Editing a minibinder against a DUF4913 domain-containing protein

The target is a DUF4913 domain-containing protein, with this sequence: MDPSLTGEEYEAVQAAVGEVTRRRVDGTGRTLNSLLHAWAGLVAEVEVGYGWCAAEFSHDRWCRTTLGQVWPLLPARVREMRQPMLDALDDRFRAATVAWPEQELRVAPWWTLRIPRRLAPESEEGVSDHGWPWGWDMMPFPRPDEVEIVDQACEPGV

The starting minibinder has this sequence: RKEKSNMLKEISKIAPKIIEIKSEKFGESPAELFLEFLDTIPQTPQSDFLDLKEKYKKELAELEQ

A model of the two together, with the target as the first chain:
């Protein structure tokens, strides 16, 4: 429980999260804090080197899409208190990723049209004709110069 | 996490083949088809990934005929 929230605020936050998540039962994310924690975890993973396939990257962003749906439903004071954290995480994510070429192909939340700058595939199954590692070879454009393939043995921040 | 990743790896082997055939035979946009695929994944509970894989396998088989 966040000791800076009133009981009314706490209940309103839980109601907002419950409203957004009532149709999904497949994981964590039942509280605002758990959604923020999940987003922070993905951001940190992408900064180090994302080791999973494109479909899994799409699935992992569920927490940010959920946050986007919850955010306008929060009590104003709660939203204002948490906005700096969300903004900081979003800035880190944007810095650790690049935009899709030709982003105008679809109207979608900005975080759905991103590619990790550092891809750390689990095995070396080679690269596609367009330079993608396995699990990313379905991308409909060549691997951008800004996206590098890194070794999973690399330590974070080194 | 490993079971989820293995399931999504299997699905990711099938989807590009479907996209390629639809693009070549029907003139559909590969980028739009890929976005549709990526939009489907977050909306699919992990418990339904097997069903999704079988759906794509059936679709691929139909397209190859």
């Amino acid at each position: 429980m966040d000791p800076s929230l009133t009981g009314e605020e706490y209940e309103a936050v839980q109601a907002a999260v419950g409203e957004v998540t009532r149709r999904r039962v497949d994981g964590t994310g039942r509280t605002l804090n758990s959604l923020l924690h999940a987003w922070a975890g993905l951001v940190a993973e992408v900064e180090v080197g994302y080791g999973w396939c494109a479909a899994e990257f799409s699935h992992d962003r569920w927490c940010r899409t959920t946050l986007g749906q919850v955010w306008p439903l929060l009590p104003a004071r709660v939203r204002e208190m948490r906005q700096p954290m969300l903004d900081a995480l979003d800035d880190r994510f944007r810095a650790a990723t690049v935009a899709w070429p030709e982003q105008e192909l679809r109207v979608a939340p900005w975080w759905t049209l991103r590619i990790p700058r550092r891809l750390a595939p689990e095995s070396e199954e080679g690269v596609s004709d367009h330079g993608w590692p396995w699990g990313w070879d379905m991308m409909p454009f060549p691997r951008p110069d800004e996206v590098e393939i890194v070794d999973q043995a690399c330590e974070p921040g080194v | 996490r490993k079971e989820k990743s293995n399931m999504l790896k299997e699905i990711s082997k099938i989807a590009p083949k479907i996209i390629e055939i639809k693009s070549e035979k029907f003139g559909e946009s590969p980028a739009e088809l890929f976005l549709e695929f990526l939009d489907t994944i977050p909306q699919t509970p992990q418990s339904d990934f097997l069903d999704l894989k079988e759906k794509y396998k059936k679709e691929l088989a139909e397209l190859e005929q």

Every structure and outcome below comes from computation, and no affinity has been measured.

Would you expect F34W/Q43D to loosen the binder's predicted hold on the target? Both positions are in the binder's second helix, where F34 rests against the target's W100, M138, M139 and P140, and Q43 only grazes its R24. No, the modelled hold is unchanged, and the starting design remains the current lead. W34 hydrogen-bonds to the backbone of M138 but gives up the other partners, so gain and loss may cancel. D43 stays at the fringe.

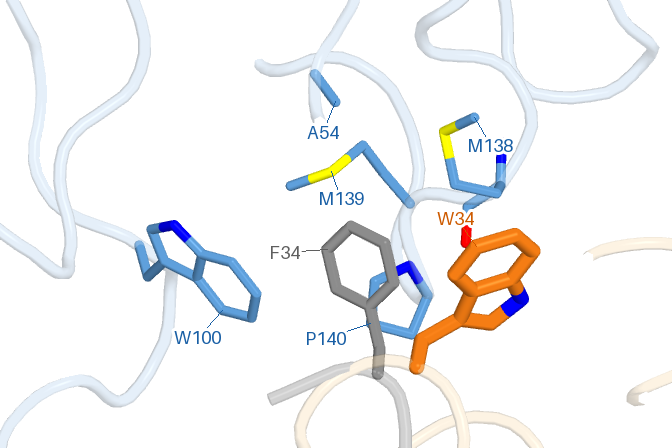
F34W near the target's W100, M138, M139 and P140, with the old side chain in gray, the new one in orange and target residues in blue. Dashes in these pictures mark polar contacts in a single prediction; some don't hold up in repeat predictions, and the text doesn't count them.

Is the F37Q variant predicted to be a stronger binder? F37, also in the second helix, lies against the target's A55 and M138. No, it comes out weaker and is dropped. The model cannot place this variant with confidence, so its contacts are unknown. A polar amide is plausibly a poor substitute for an aromatic ring between nonpolar side chains.

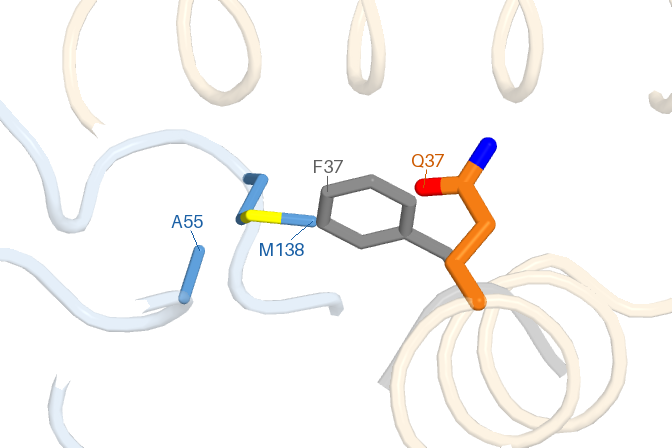
F37Q beside the target's A55 and M138.

Is R1N/F37Q a predicted upgrade over the current lead? This candidate pairs the same F37 edit with one at the binder's N-terminus, where R1 forms salt bridges with the target's E45, E56 and D60 and leans on its W52. No, it's a downgrade. Again there is no reliable bound structure. Since F37Q is a setback by itself, the result says little about R1N.

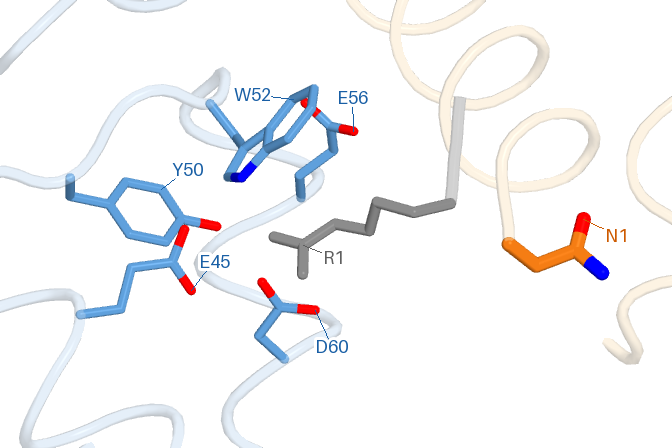
R1N with the target's E45, W52, E56 and D60.

What does P42S do to predicted binding strength? P42, late in the second helix, touches the target's S58 and makes a backbone hydrogen bond to its R24. Strength increases greatly, and this candidate becomes the current lead. The contacts don't explain the gain: S42 only brushes the target's S58, H59 and W62, and the binder's R1 loses its contacts with E45, W52 and E56. Proline restricts the backbone and has no amide hydrogen to donate, so removing it may let the helix end settle more comfortably.

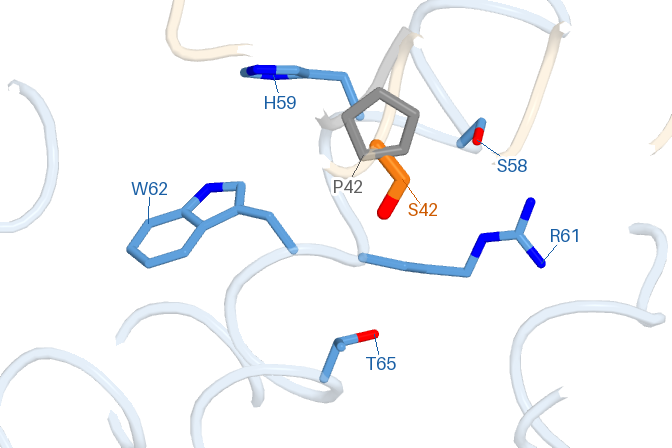
P42S near the target's S58, H59 and W62.

Should we expect L35F/Q46T to loosen the modelled hold? L35, in the second helix, sits against the target's W100 and R106, while Q46, in the third, makes a backbone hydrogen bond to its D26. No, the hold is about the same, and neither edit is kept. F35 also reaches the target's L113, T46 adds a hydrogen bond to D26, and the binder's R1 recovers some contacts. These additions bring no net benefit.

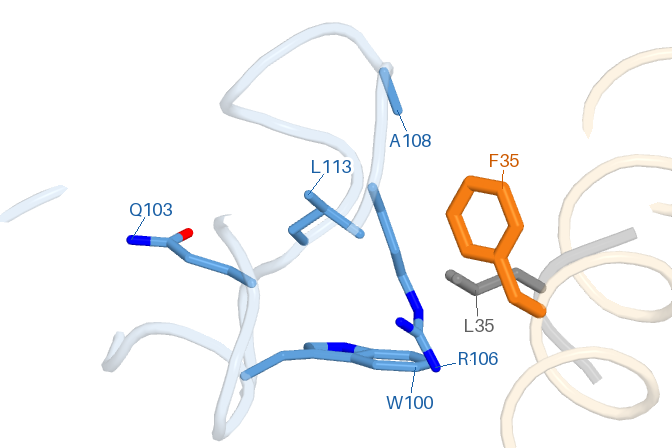
L35F with the target's W100, R106 and L113.

Does A31E/S42L make a stronger binder in the model? A31, early in the second helix, touches the target's P140, and S42 has only its glancing contacts around S58. Yes, far stronger, and both edits enter the current lead. E31 still rests on P140. L42 spreads across the target's S58, R61, W62 and T65 and restores the backbone hydrogen bond to R24, while the binder's R1 engages W52, E56 and D60. Leucine filling a surface that serine left largely bare is the likeliest explanation, though the paired edits prevent a firm assignment.

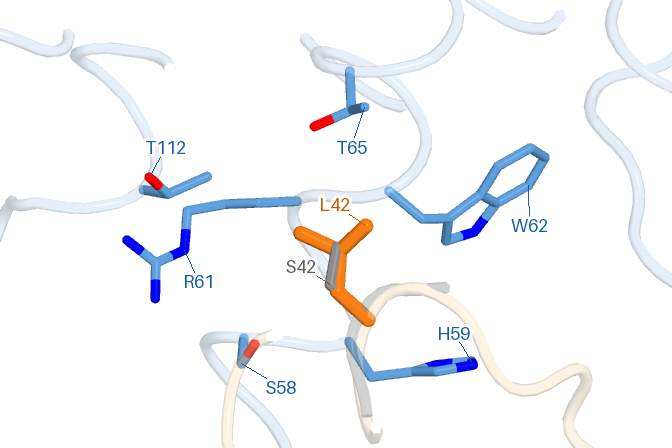
S42L among the target's S58, R61, W62 and T65.

Is S5I an upgrade for predicted binding? S5, in the first helix, touches the target's W52 and hydrogen-bonds to its E56. No, it's a downgrade, so serine stays. I5 keeps the W52 contact but cannot make the hydrogen bond, and a new salt bridge from the binder's K4 to E56 does not compensate. A small hydroxyl side chain probably suits this acidic neighborhood better than a larger, greasy one.

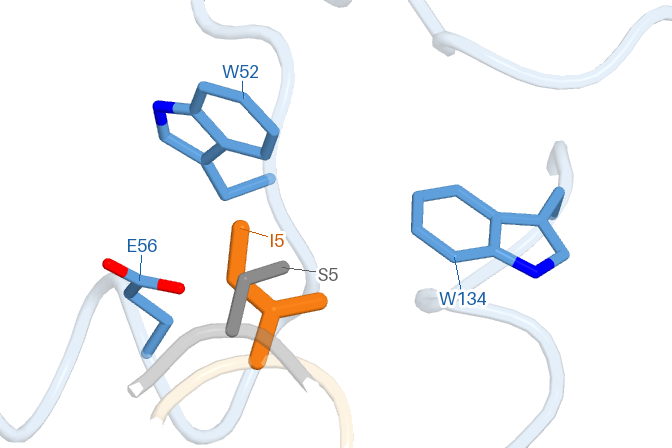
S5I beside the target's W52 and E56.

How does R1L/S5E affect computed binding strength? Both old residues touch the target's W52 and E56, and R1 also pairs with its D60. Strength decreases, and the candidate is set aside. L1 finds no lasting partner, while E5 stays on W52 but brings its negative charge close to the target's E122. Repulsion is a plausible cause, though the lost salt bridges cannot be separated from it here.

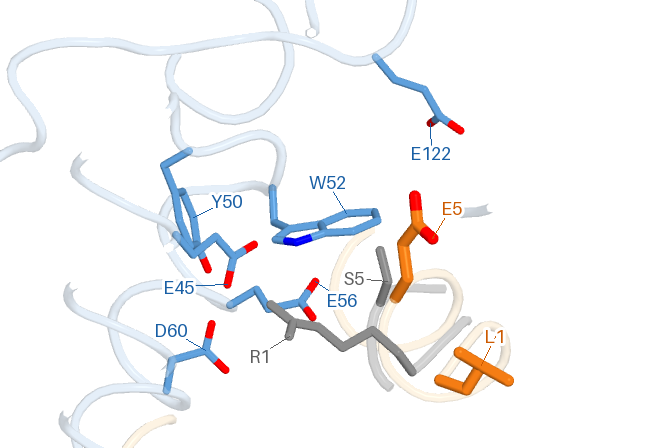
R1L/S5E with the target's W52, E56, D60 and E122.

Would you expect K13L to loosen the predicted hold? In the current lead, K13 on the first helix just skims the target's W134. No, the hold is unchanged, and the edit is not adopted. L13 makes no consistent contact with the target. This position seems too peripheral for the swap to matter.

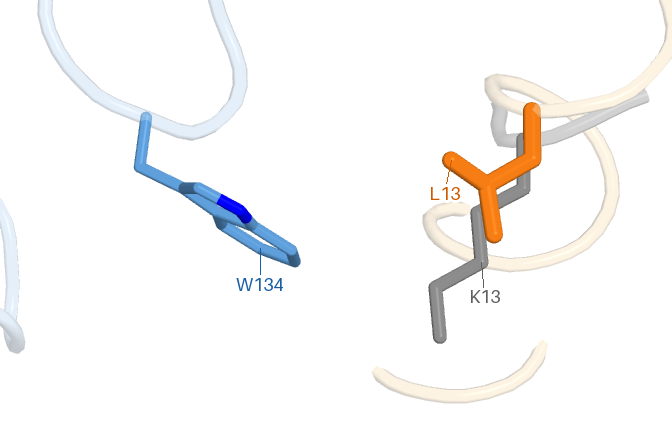
K13L near the target's W134.

Is the P16A/F34M variant modelled as a stronger binder? P16, in the first helix, touches the target's M138, and F34 covers its W100, M138, M139 and P140. Yes, stronger, and it takes over as the current lead. A16 is only just in reach of M138, and M34 keeps every partner except M139, so added contacts are not the reason. Alanine may steady the helix, or flexible methionine may fit the nonpolar patch more easily. The pair cannot tell us which.

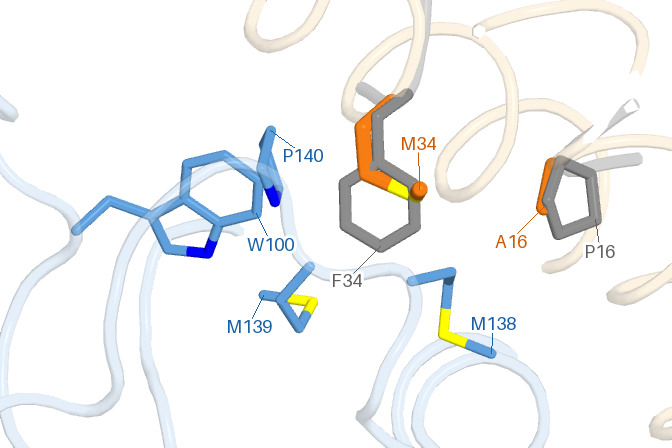
P16A/F34M with the target's W100, M138, M139 and P140.

Is S5T/L35A a predicted upgrade over the current lead? At this stage S5 touches only the target's W52, while L35 meets its W100, R106 and L113. No, it's a sideways move, and neither edit is carried forward. T5 keeps W52 and hydrogen-bonds to the target's E56, while A35 retains only W100. The edits could offset each other, but with phenylalanine also tolerated earlier, position 35 looks forgiving about size.

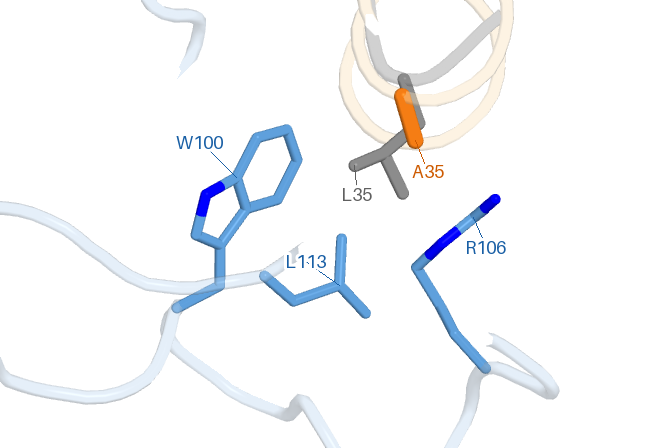
L35A beside the target's W100, R106 and L113.

What is the impact of A16L/L42I on predicted binding strength? A16 grazes the target's M138, and L42 lies across its S58, R61, W62 and T65 with a backbone hydrogen bond to R24. Strength decreases sharply, and the current lead stands. L16 now presses on M138, but I42 loses T65 and the R24 bond. The binder's M34, L35 and I41 also lose the target's W100, L113 and A55, respectively. Together, the edits appear to disturb how the whole second helix sits.

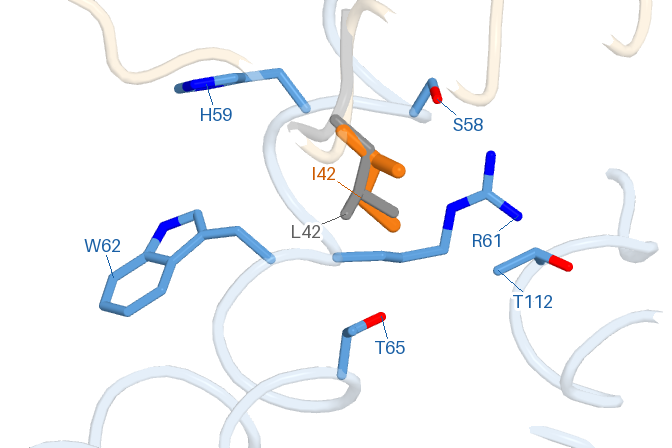
L42I with the target's S58, R61, W62 and T65.

Would P30L/F49V be expected to loosen the hold? P30, in the second helix, has a faint contact with the target's P140, and F49, in the third, rests on its H59. Yes, the modelled hold loosens, and both edits are discarded. L30 remains just as marginal, while V49 has no stable contact with the target. Valine is probably too short to replace the ring against H59, although P30L could also contribute.

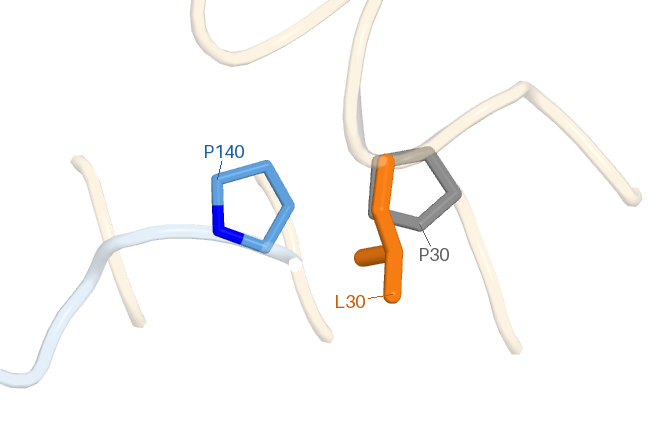
P30L near the target's P140.

Is the M34Q variant predicted to bind more strongly? M34 lies against the target's W100, M138 and P140. No, it's weaker, and methionine stays. Q34 touches the same residues, which points to chemistry as the difference. Glutamine is similar in length, but its amide likely gives up water without finding a hydrogen-bonding partner. Phenylalanine, tryptophan and methionine all offer this patch more nonpolar surface.

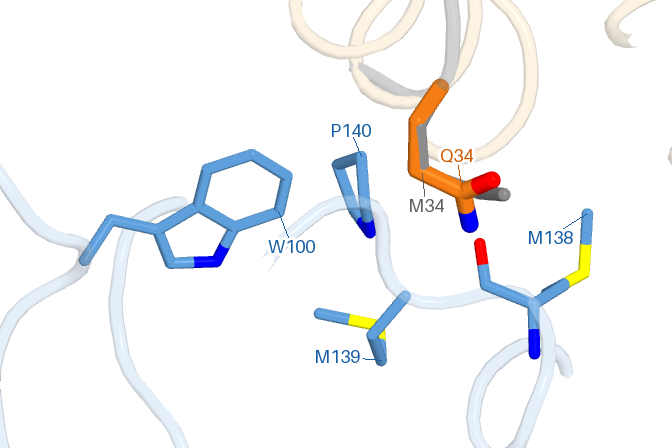
M34Q with the target's W100, M138 and P140.

Does S12K/E32T count as an upgrade in predicted binding? S12, in the first helix, lightly touches the target's A55 and M138, and E32, in the second, forms a salt bridge with its R106. No, it's a downgrade and is not kept. K12 gains a salt bridge with the target's D137 and leans on M138, but T32 loses touch with the target, and the binder's L42 slips off S58. The new charge pair may not repay the old one, or lysine may crowd the interface.

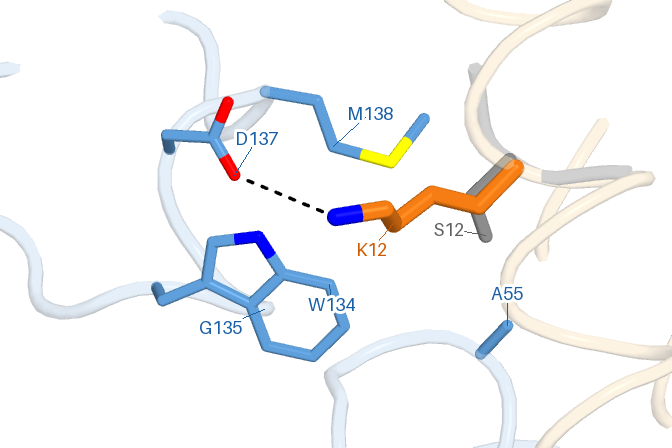
S12K near the target's A55, D137 and M138.

What happens to computed binding strength with T44F/P45T? Both positions are in the loop between the second and third helices, where T44 makes a backbone hydrogen bond to the target's H59 and P45 touches its R24. Strength decreases, so the original loop stays. Both contacts survive, leaving no obvious explanation at the interface. Threonine followed by proline often caps the start of a helix, so the cost may lie in the binder's own shape.

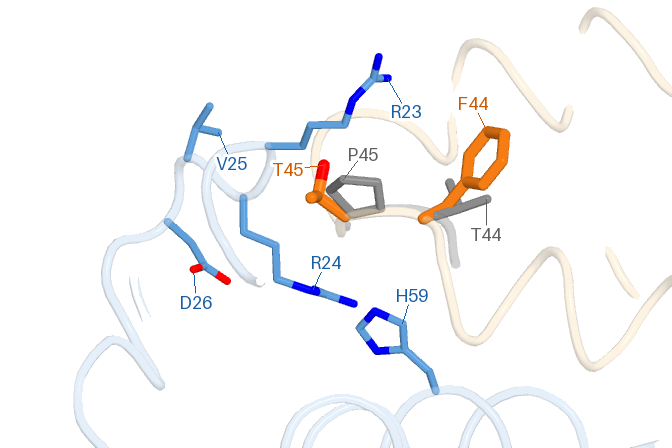
T44F/P45T with the target's R24 and H59.

Would you expect R1N alone to loosen the predicted hold? In the current lead, R1 rests on the target's W52 and forms salt bridges with its E56 and D60. No, the hold is essentially unchanged, and R1 is retained. N1 keeps only a faint touch on E56, while the binder's S12 and A16 settle against the target's M138. Salt bridges at an exposed, mobile chain end may be worth little, which also fits F37Q being the main problem when the two were combined.

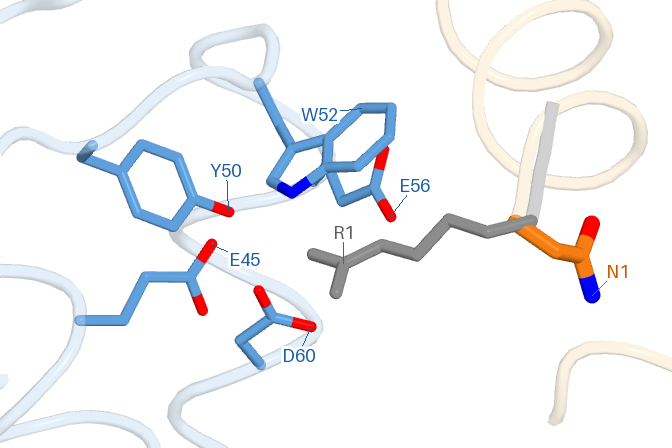
R1N beside the target's W52, E56 and D60.

Is the variant with only L42I a stronger binder in the model? L42 spans the target's S58, R61, W62 and T65, with its backbone bonded to R24. No, it's weaker, so leucine stays. I42 keeps the R24 bond, S58 and W62 but loses R61 and T65. Isoleucine branches closer to the backbone and probably cannot cover the same surface. The drop is smaller than with A16L/L42I, suggesting that A16L added to that loss.

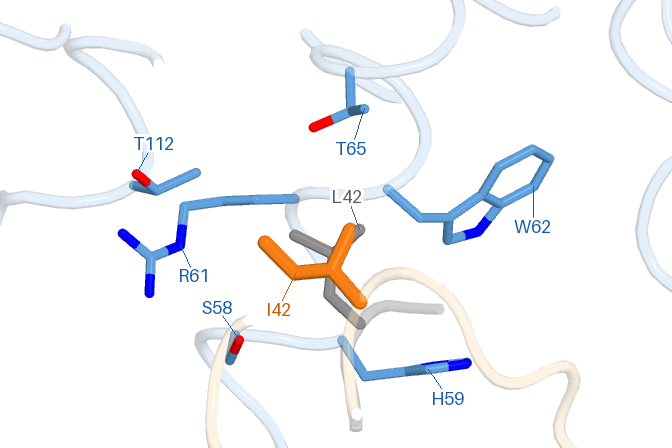
L42I among the target's S58, R61, W62 and T65.

Is K4R/I41F a predicted upgrade over the current lead? K4, in the first helix, lies along the target's E56 and H59, hydrogen-bonds to H59 and forms a salt bridge with D60. I41, in the second helix, touches the target's A55 and H59. No, it's a steep downgrade and is rejected. The binder shifts on the target, with R4 pairing only with E56 and F41 lying against A55 and M138. Both lose H59, and the binder's L35 and F37 lose contacts too. Larger side chains may not fit this central site, though either edit could be responsible.

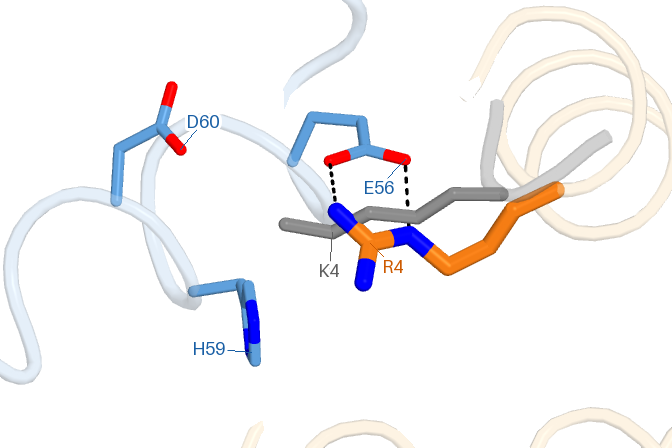
K4R with the target's E56, H59 and D60.

The best design overall is the lead established by P16A/F34M, which differs from the start by P16A/A31E/F34M/P42L. It is predicted to bind far better than the starting design, and its modelled interface is confident.

Its sequence is: RKEKSNMLKEISKIAAKIIEIKSEKFGESPEELMLEFLDTILQTPQSDFLDLKEKYKKELAELEQ

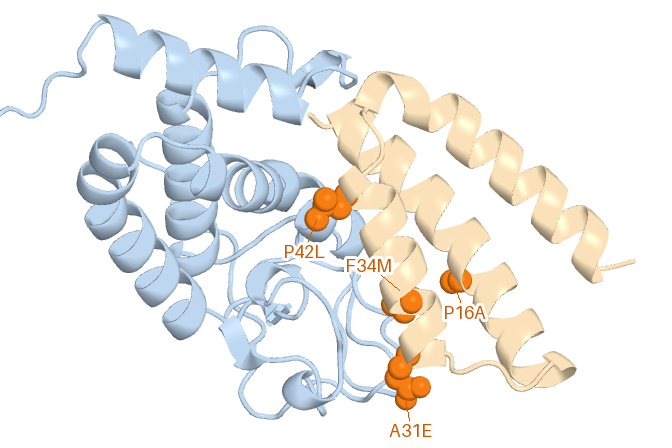
The final complex, with the target in pale blue, the binder in pale orange and the side chains that differ from the start as orange spheres.

For this target, the predictions favor a largely nonpolar face on the binder's second helix. Position 34 suits methionine or an aromatic side chain against the target's W100, M138 and P140. The binder's F37 and I41 rest on the target's A55, and its L38 lies on S58 and W100, although L38 was never varied. At position 42, leaving proline behind brings a large predicted gain, and leucine, reaching the target's S58, R61, W62 and T65, does better than isoleucine.

Around that face, the predictions favor a small hydroxyl side chain at binder position 5, near the target's W52 and E56. They also support keeping K4 and F49 against the target's H59, E32 opposite its R106, and the T44 and P45 loop, though that evidence comes from paired edits. Binder positions 1, 13 and 35 appear more forgiving. The edits to avoid are glutamine at 34 or 37, isoleucine at 5 or 42 and, less certainly, an acid at 5 or extra bulk at 4, 16 and 41.